Researcher: An arginine on a helix marks this site on the target, a LysR family transcriptional regulator from Gammaproteobacteria. The binder is a nanobody, numbered sequentially along its chain.

Target: MSAARRTRPVDLSAWGDEPPRWIRLLAAEVEASNRTEAGKRIGMSRSAVSLALANRYPSPSTGGIEQRVIDALDGRECPAQGKRISAEACHEFRHRPAPTHNPMAMRAWRICQGCPHNPQGGDQ

Starting binder: QVQLVESGGGLVQAGGSLRLSCAASGNYSDDSIVGWYRQTPGSQRELVATIEVNRYGYAGNTNYVDSVKGRFTISGDNAKNTVYLQMSSLKPEDTAVYYCNLLDYDDDDDRFYDYWGQGTQVTVSS

In silico complex, binder last:
Amino acid sequence: MSAARRTRPVDLSAWGDEPPRWIRLLAAEVEASNRTEAGKRIGMSRSAVSLALANRYPSPSTGGIEQRVIDALDGRECPAQGKRISAEACHEFRHRPAPTHNPMAMRAWRICQGCPHNPQGGDQ
Amino acid sequence: QVQLVESGGGLVQAGGSLRLSCAASGNYSDDSIVGWYRQTPGSQRELVATIEVNRYGYAGNTNYVDSVKGRFTISGDNAKNTVYLQMSSLKPEDTAVYYCNLLDYDDDDDRFYDYWGQGTQVTVSS
Repeated sequence: MSAARRTRPVDLSAWGDEPPRWIRLLAAEVEASNRTEAGKRIGMSRSAVSLALANRYPSPSTGGIEQRVIDALDGRECPAQGKRISAEACHEFRHRPAPTHNPMAMRAWRICQGCPHNPQGGDQ
Repeated sequence: QVQLVESGGGLVQAGGSLRLSCAASGNYSDDSIVGWYRQTPGSQRELVATIEVNRYGYAGNTNYVDSVKGRFTISGDNAKNTVYLQMSSLKPEDTAVYYCNLLDYDDDDDRFYDYWGQGTQVTVSS
């Protein structure tokens, strides 16, 4: 708890008492690196990162930049696919029906059903 | 000090097209966000479109309000320090004064810089 926030805390007060999760993810990436490197990872310019954190990004809605932040920073290691995938990809895979006609796909599906990221899984 | 000069406004019939230009001069950081806003009398200035720009030449992300999606396109030409708003399928509701805005954040002094042009009138007749 103590070490991560001491060096360069990002001020999120413009977002109020409970900043959105995507903002907290963006702030954590900036704190672990800097605005330029966080921006490169997400596909946003340095100024765009700074404006988003200040709740001043000039957009009619934040859905687009929110999704870019989520896709880049809320990734998870997928044991079924053997690589890191987005939360959206994970959601899609864990909701597919069992592919009983394809043994390789069926093996991946079973791995996904037992994955920590799949709350619906377990005994299937 | 950054100066923004808009041009390209005018009178056009409904269904027509116009291209607005916003030329920037002066000192600003290596990247910024340029936007087009519009305002009718008695209303607040509203966002139309934005583009992330930088001096190193990569095209940045763009955003549009729903009412102009598919009809307006924002783009940049870094060689000319100019941002364009291509407006197509214009409607009488698009009639407004259009303002260019440059918004920049300077990490060194922890400050936002907010620059506006003088505006250009777009009038769409039915």

How do they meet?

Modeller: All structures and outcomes here are computed predictions, not measurements. That arginine, target Arg46, forms salt bridges with binder Asp31 in CDR1 and Asp107 in CDR3. Nearby, binder Ile33, Leu103 and Phe112 cover a hydrophobic patch around target Leu51 and Pro58, while CDR2 supplies hydrogen bonds.

Researcher: How would binding shift with T50S+E52L+D104N?

Modeller: It is predicted to weaken, so the start remains the running best. In CDR2, Thr50 hydrogen-bonds to the backbone of target Pro58, and Glu52 to target Ser45 and Tyr57. Leucine cannot replace Glu52's bonds, a possible cause, but the variant has no reliable pose to inspect.

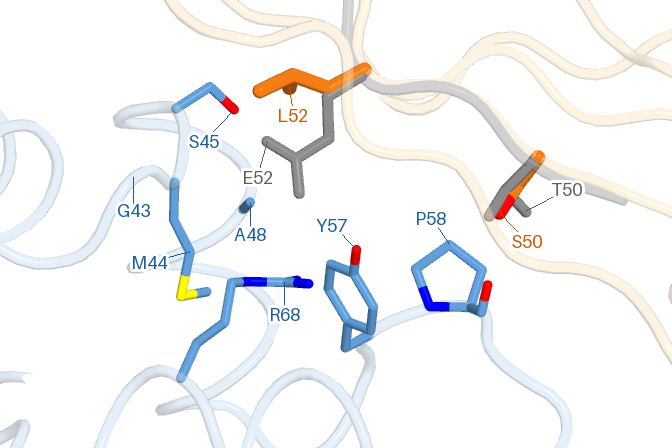
E52L+T50S laid onto the earlier pose, with old side chains gray, new ones orange, and target residues including Ser45, Tyr57 and Pro58 blue. These views use one predicted model apiece and draw its polar contacts as dashes; a bond that most other predictions lack is treated as absent in the text.

Researcher: Would you expect D104R to help the binder engage?

Modeller: Yes, it is predicted to help, and it carries forward. Either residue at this CDR3 position only grazes target Ser47. Binder Tyr105 gains packing and a backbone hydrogen bond with that serine, while Ser29 and Asp31 lose hydrogen bonds, so the benefit may be indirect.

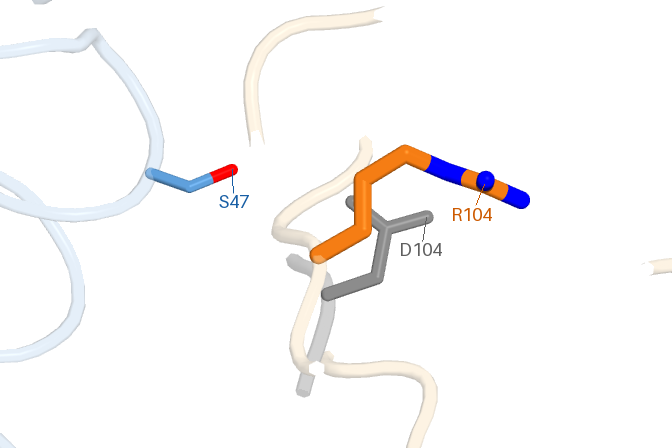
D104R beside target Ser47.

Researcher: Any binding benefit from S32P?

Modeller: No predicted benefit, no harm, and Ser32 stays. This CDR1 serine brushes target Ser45 and Ser47, and proline brushes only Ser47. Neighbouring Asp31 loses some contact with target Arg46, apparently at little cost.

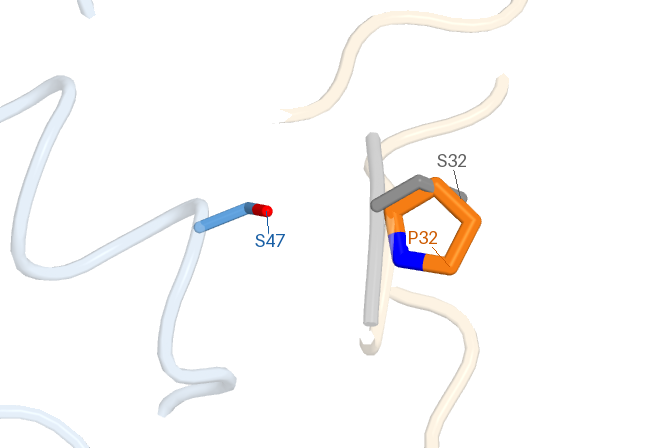
S32P beside target Ser47.

Researcher: Does E52D+G57K+F112I give better affinity than the running best?

Modeller: Yes, better predicted affinity, and all three are kept. The shorter Asp52 gives up target Ala48 and Tyr57 but hydrogen-bonds to both the backbone and side chain of Ser45. Ile112 retains phenylalanine's packing against target Ser50, Leu51 and Arg56, losing Ala54, and binder position 57 has no lasting contact either way. The short acid may suit Ser45, though its share is not isolated.

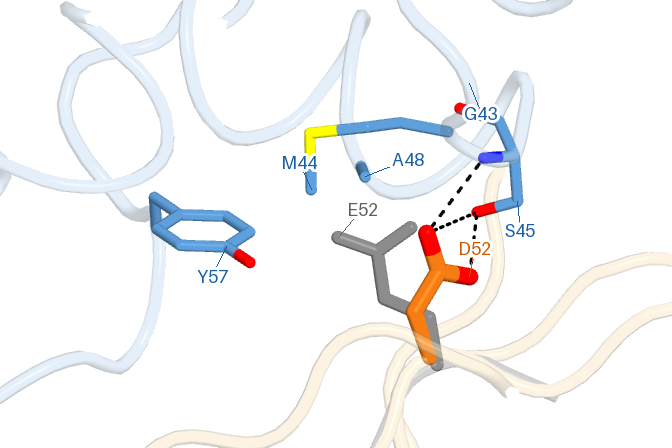
E52D with target Ser45, Ala48 and Tyr57.

Researcher: How would binding shift with D114T?

Modeller: The prediction is no shift, so Asp114 stays. Both residues merely skim target Arg56 from CDR3, suggesting the charge contributes little here.

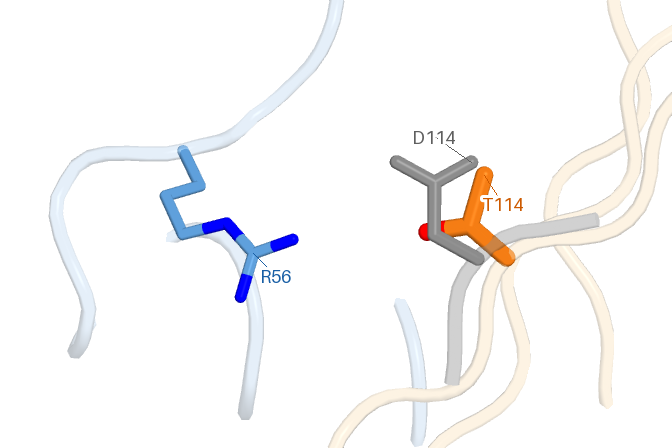
D114T beside target Arg56.

Researcher: Would you expect I33R+Y58S+Y105S+I112Y to help?

Modeller: No, it is predicted to hinder engagement severely, and it is dropped. In the running best, Ile33 lies against target Ala48, Leu51 and Pro58, Tyr58 against Gly43, Tyr105 against Arg46 and its surroundings, and Ile112 against Leu51. The variant cannot be placed with confidence. Burying arginine in the hydrophobic patch is a plausible cost, but the other substitutions could contribute.

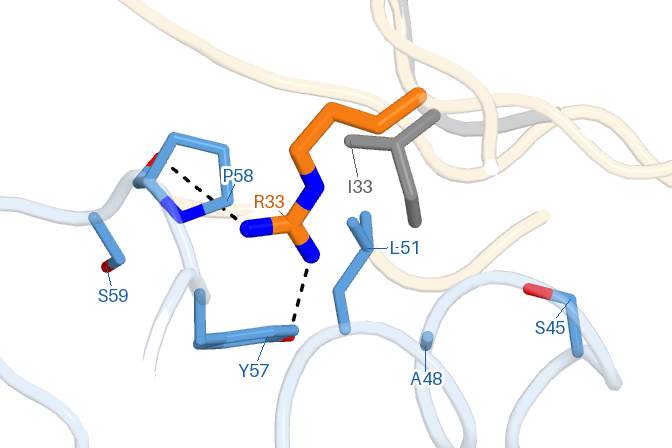
I33R with target Ala48, Leu51 and Pro58.

Researcher: Any binding benefit from Y28I+I33V+N54P+D109T?

Modeller: Yes, a predicted benefit, and this becomes the running best. Val33 keeps isoleucine's hydrophobic contacts and adds target Ser47. Pro54 in CDR2 rests on target Ser45, where asparagine had no stable contact, while binder positions 28 and 109 stay uninvolved. Asp52 also gains target Met44, and Tyr105 hydrogen-bonds to target Arg35. Compact side chains may let the loops settle better, though credit belongs to the set.

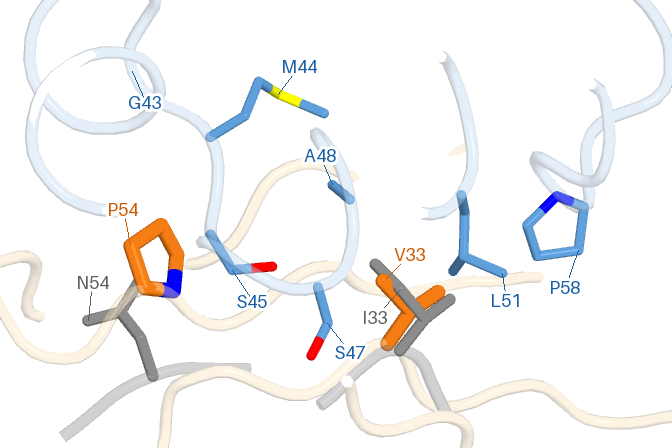
I33V+N54P with target Ser45, Ser47, Leu51 and Pro58.

Researcher: Does S29G+S32G+L103S+Y105E improve affinity over the running best?

Modeller: No, poorer predicted affinity, so none is kept. Ser103 holds target Leu51 but loses leucine's contact with Pro58. Glu105 gives up tyrosine's contact with target Arg35 and forms a salt bridge to Arg46. The glycines, like the serines they replace, contact little. Thinner hydrophobic cover or a floppier CDR1 could explain the loss.

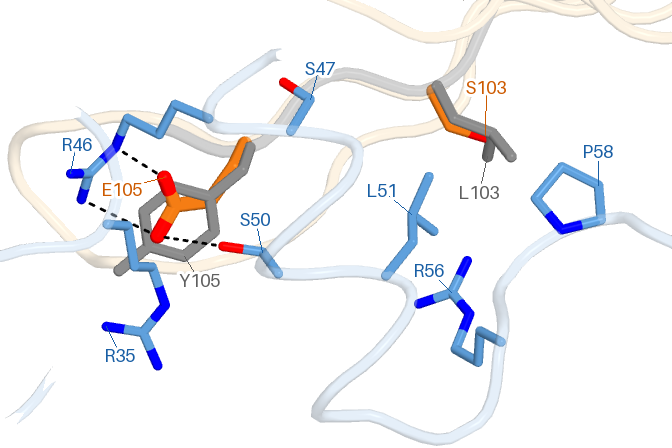
L103S+Y105E with target Arg35, Arg46, Leu51 and Pro58.

Researcher: How would binding shift with D30Y+V33I+I112P?

Modeller: It is expected to weaken, and the running best stands. Pro112 scarcely reaches target Leu51 and Arg56, where isoleucine packed. Ile33 exchanges target Ser47 for Tyr57, binder Thr50 lets go of target Pro58, and binder position 30 remains out of steady contact. Lost packing around the patch is a likely contributor.

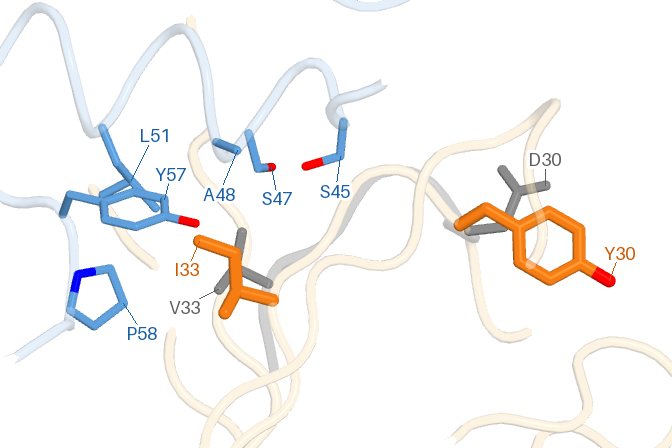
D30Y+V33I with target Ser47, Leu51, Tyr57 and Pro58.

Researcher: Would you expect Y105A to help?

Modeller: No, modelled engagement seems unaffected, and Tyr105 stays. Alanine loses the packing against target Arg35, Arg46 and Ser50 but preserves the backbone hydrogen bonds to Arg46 and Ser47. Binder Asp107 trades its salt bridge for contacts with target Asn34 and Arg35. The backbone at 105 may therefore matter more than the ring.

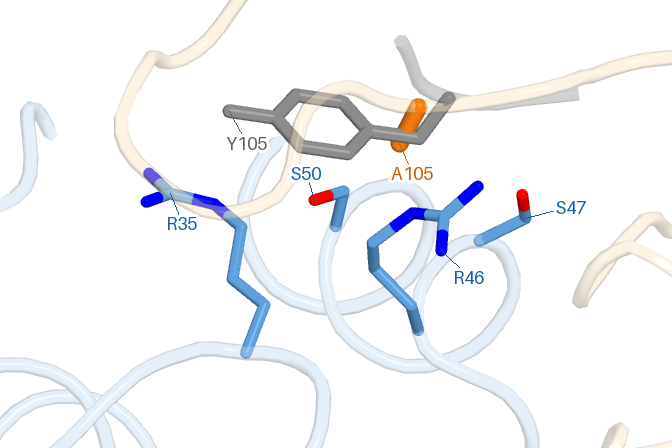
Y105A with target Arg35, Arg46, Ser47 and Ser50.

Researcher: Any binding benefit from S29I?

Modeller: Neither benefit nor harm is predicted, so Ser29 stays. Neither side chain holds the target from this CDR1 position. Binder Arg104 comes near the like-charged target Arg46, and Tyr105 loses its backbone bond to that residue, without evident penalty.

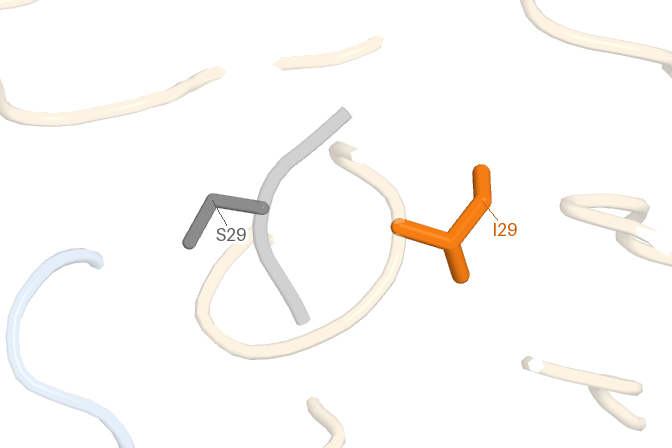
S29I, with the old binder laid onto the new pose and no target residue close enough to draw.

Researcher: Does S29T+V33L+Y105T give better affinity than the running best?

Modeller: No, poorer computed affinity, and it is set aside. Leu33 reaches target Tyr57 but loses valine's contact with Ser47. Thr105 leaves target Arg35 while keeping the backbone bonds, and binder position 29 stays uninvolved. Binder Thr50 also loses its hydrogen bond to target Pro58. Since alanine is tolerated at 105, leucine's shape is a suspect, though threonine's branching could matter too.

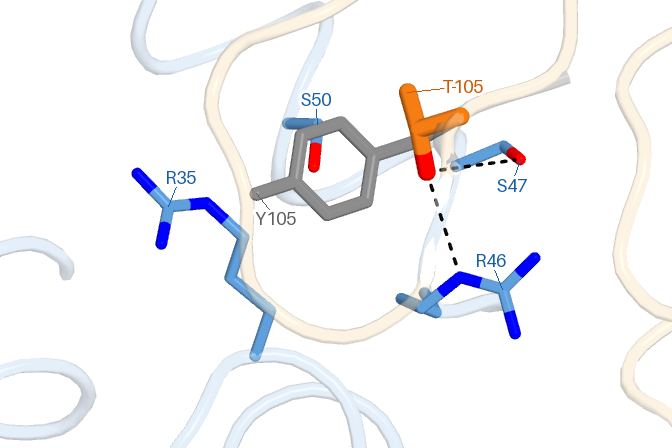
Y105T with target Arg35, Arg46, Ser47 and Ser50.

Researcher: How would binding shift with S29G+D31F+I112L?

Modeller: It is predicted to weaken greatly, so nothing carries forward. The pose moves: Asp31 paired with target Arg46, whereas Phe31 sits on target Ala48, Leu51, Tyr57 and Pro58. Leu112 meets target Pro58 in place of isoleucine's partners, and Gly29 has no lasting contact. The new ring may draw CDR1 toward the hydrophobic patch, displacing Val33.

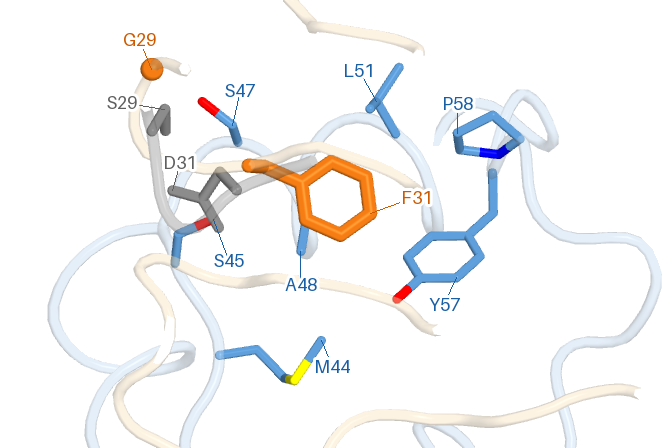
S29G+D31F, with the old binder laid onto the new pose, near target Ala48, Leu51, Tyr57 and Pro58.

Researcher: Would you expect D31Y to help?

Modeller: No, it is predicted to hinder engagement badly, and Asp31 stays. Tyrosine still touches target Arg46 and keeps the backbone bond to Ser47, but the salt bridge and Ser45 packing go. Binder Tyr105 also loses contacts with target Arg46 and Ser47. This round isolates position 31 and suggests that a small acid fits this polar spot much better than a bulky ring.

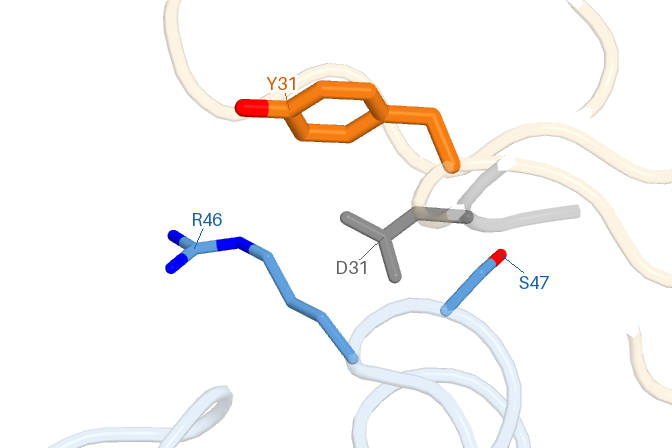
D31Y, with the old binder laid onto the new pose, beside target Arg46 and Ser47.

Researcher: Any binding benefit from R55M+R104V+I112R?

Modeller: None. It is a large predicted liability and is discarded. Arg112 loses isoleucine's packing against target Ser50 and Leu51 and puts positive charge beside Arg56, while binder Val33 loses target Ser47 and Leu51. Met55 and Val104 make only glancing contacts, replacing arginines that touched little. Repulsion and lost hydrophobic cover are plausible causes.

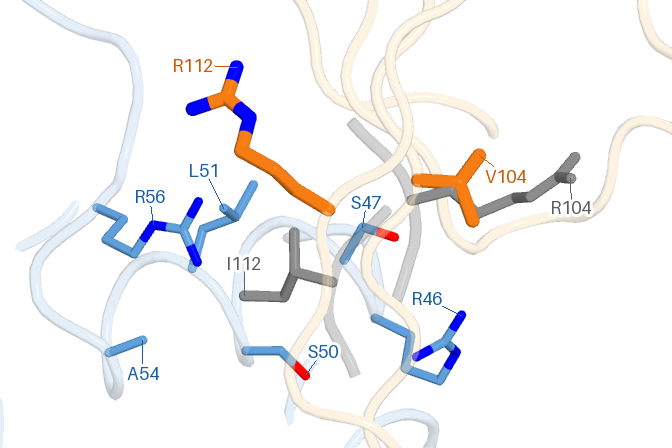
R104V+I112R with target Ser47, Leu51 and Arg56.

Researcher: Does D31H+P54M+Y105E+D107Q improve affinity over the running best?

Modeller: No, far poorer predicted affinity, so the running best holds. His31 and Gln107 touch target Arg46 without the aspartates' salt bridges. Glu105 forms its own bridge there, and Met54 adds target Met44 to proline's Ser45 contact. An acid elsewhere apparently cannot stand in for Asp31, although the four effects are entangled.

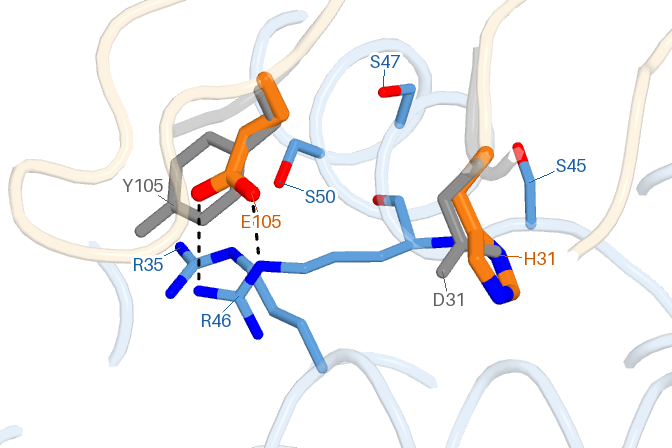
D31H+Y105E with target Arg35, Ser45, Arg46 and Ser47.

Researcher: How would binding shift with D107A?

Modeller: No real shift is predicted, and Asp107 stays. Alanine only grazes target Arg46, which loses its salt bridges to both binder positions 107 and 31. New bridges from binder Asp110 to target Arg35 and binder Asp114 to target Arg56 may compensate. That hints that Asp31's value lies in its size and fit as well as its charge.

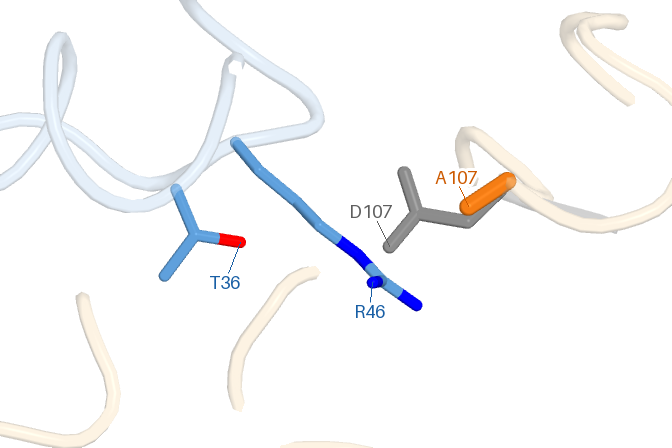
D107A with target Thr36 and Arg46.

Researcher: Which design comes out best overall?

Modeller: The one carrying Y28I+I33V+E52D+N54P+G57K+D104R+D109T+F112I. Its interface is confidently modelled, and its predicted binding is far better than the start's.

Final binder: QVQLVESGGGLVQAGGSLRLSCAASGNISDDSVVGWYRQTPGSQRELVATIDVPRYKYAGNTNYVDSVKGRFTISGDNAKNTVYLQMSSLKPEDTAVYYCNLLRYDDDTDRIYDYWGQGTQVTVSS

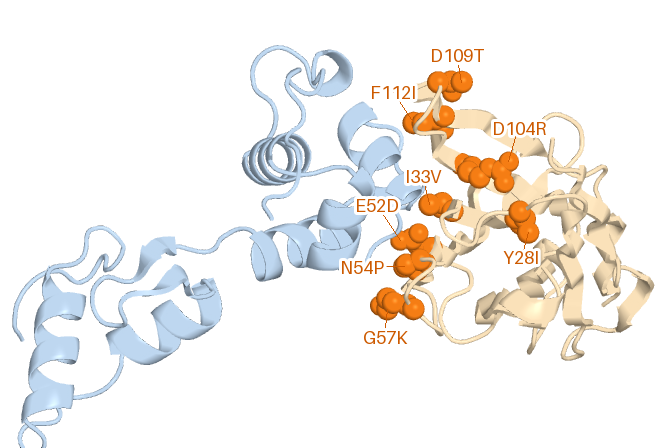
The whole final complex, with the target pale blue, the binder pale orange and side chains that differ from the start as orange spheres.

Researcher: What does this target want from a binder?

Modeller: The predictions favor short acids facing target Ser45 and Arg46: binder Asp31 most clearly, and Asp52, with Pro54 packed alongside. Over target Leu51 and Pro58 they favor the aliphatic side chains of Val33, Leu103 and Ile112, supported by Thr50's hydrogen bond. Apart from Asp31, those preferences rest on combined substitutions. Arg104 helps on its own despite little direct contact. Binder position 105 supplies backbone hydrogen bonds with either tyrosine or alanine, and positions 29, 32, 107 and 114 each tolerate the single substitution tried.

The predictions argue against rings at binder position 31 and, less certainly, against arginine at 33 or 112, leucine at 33 or 52, and side chains that give up packing at 103 or 112.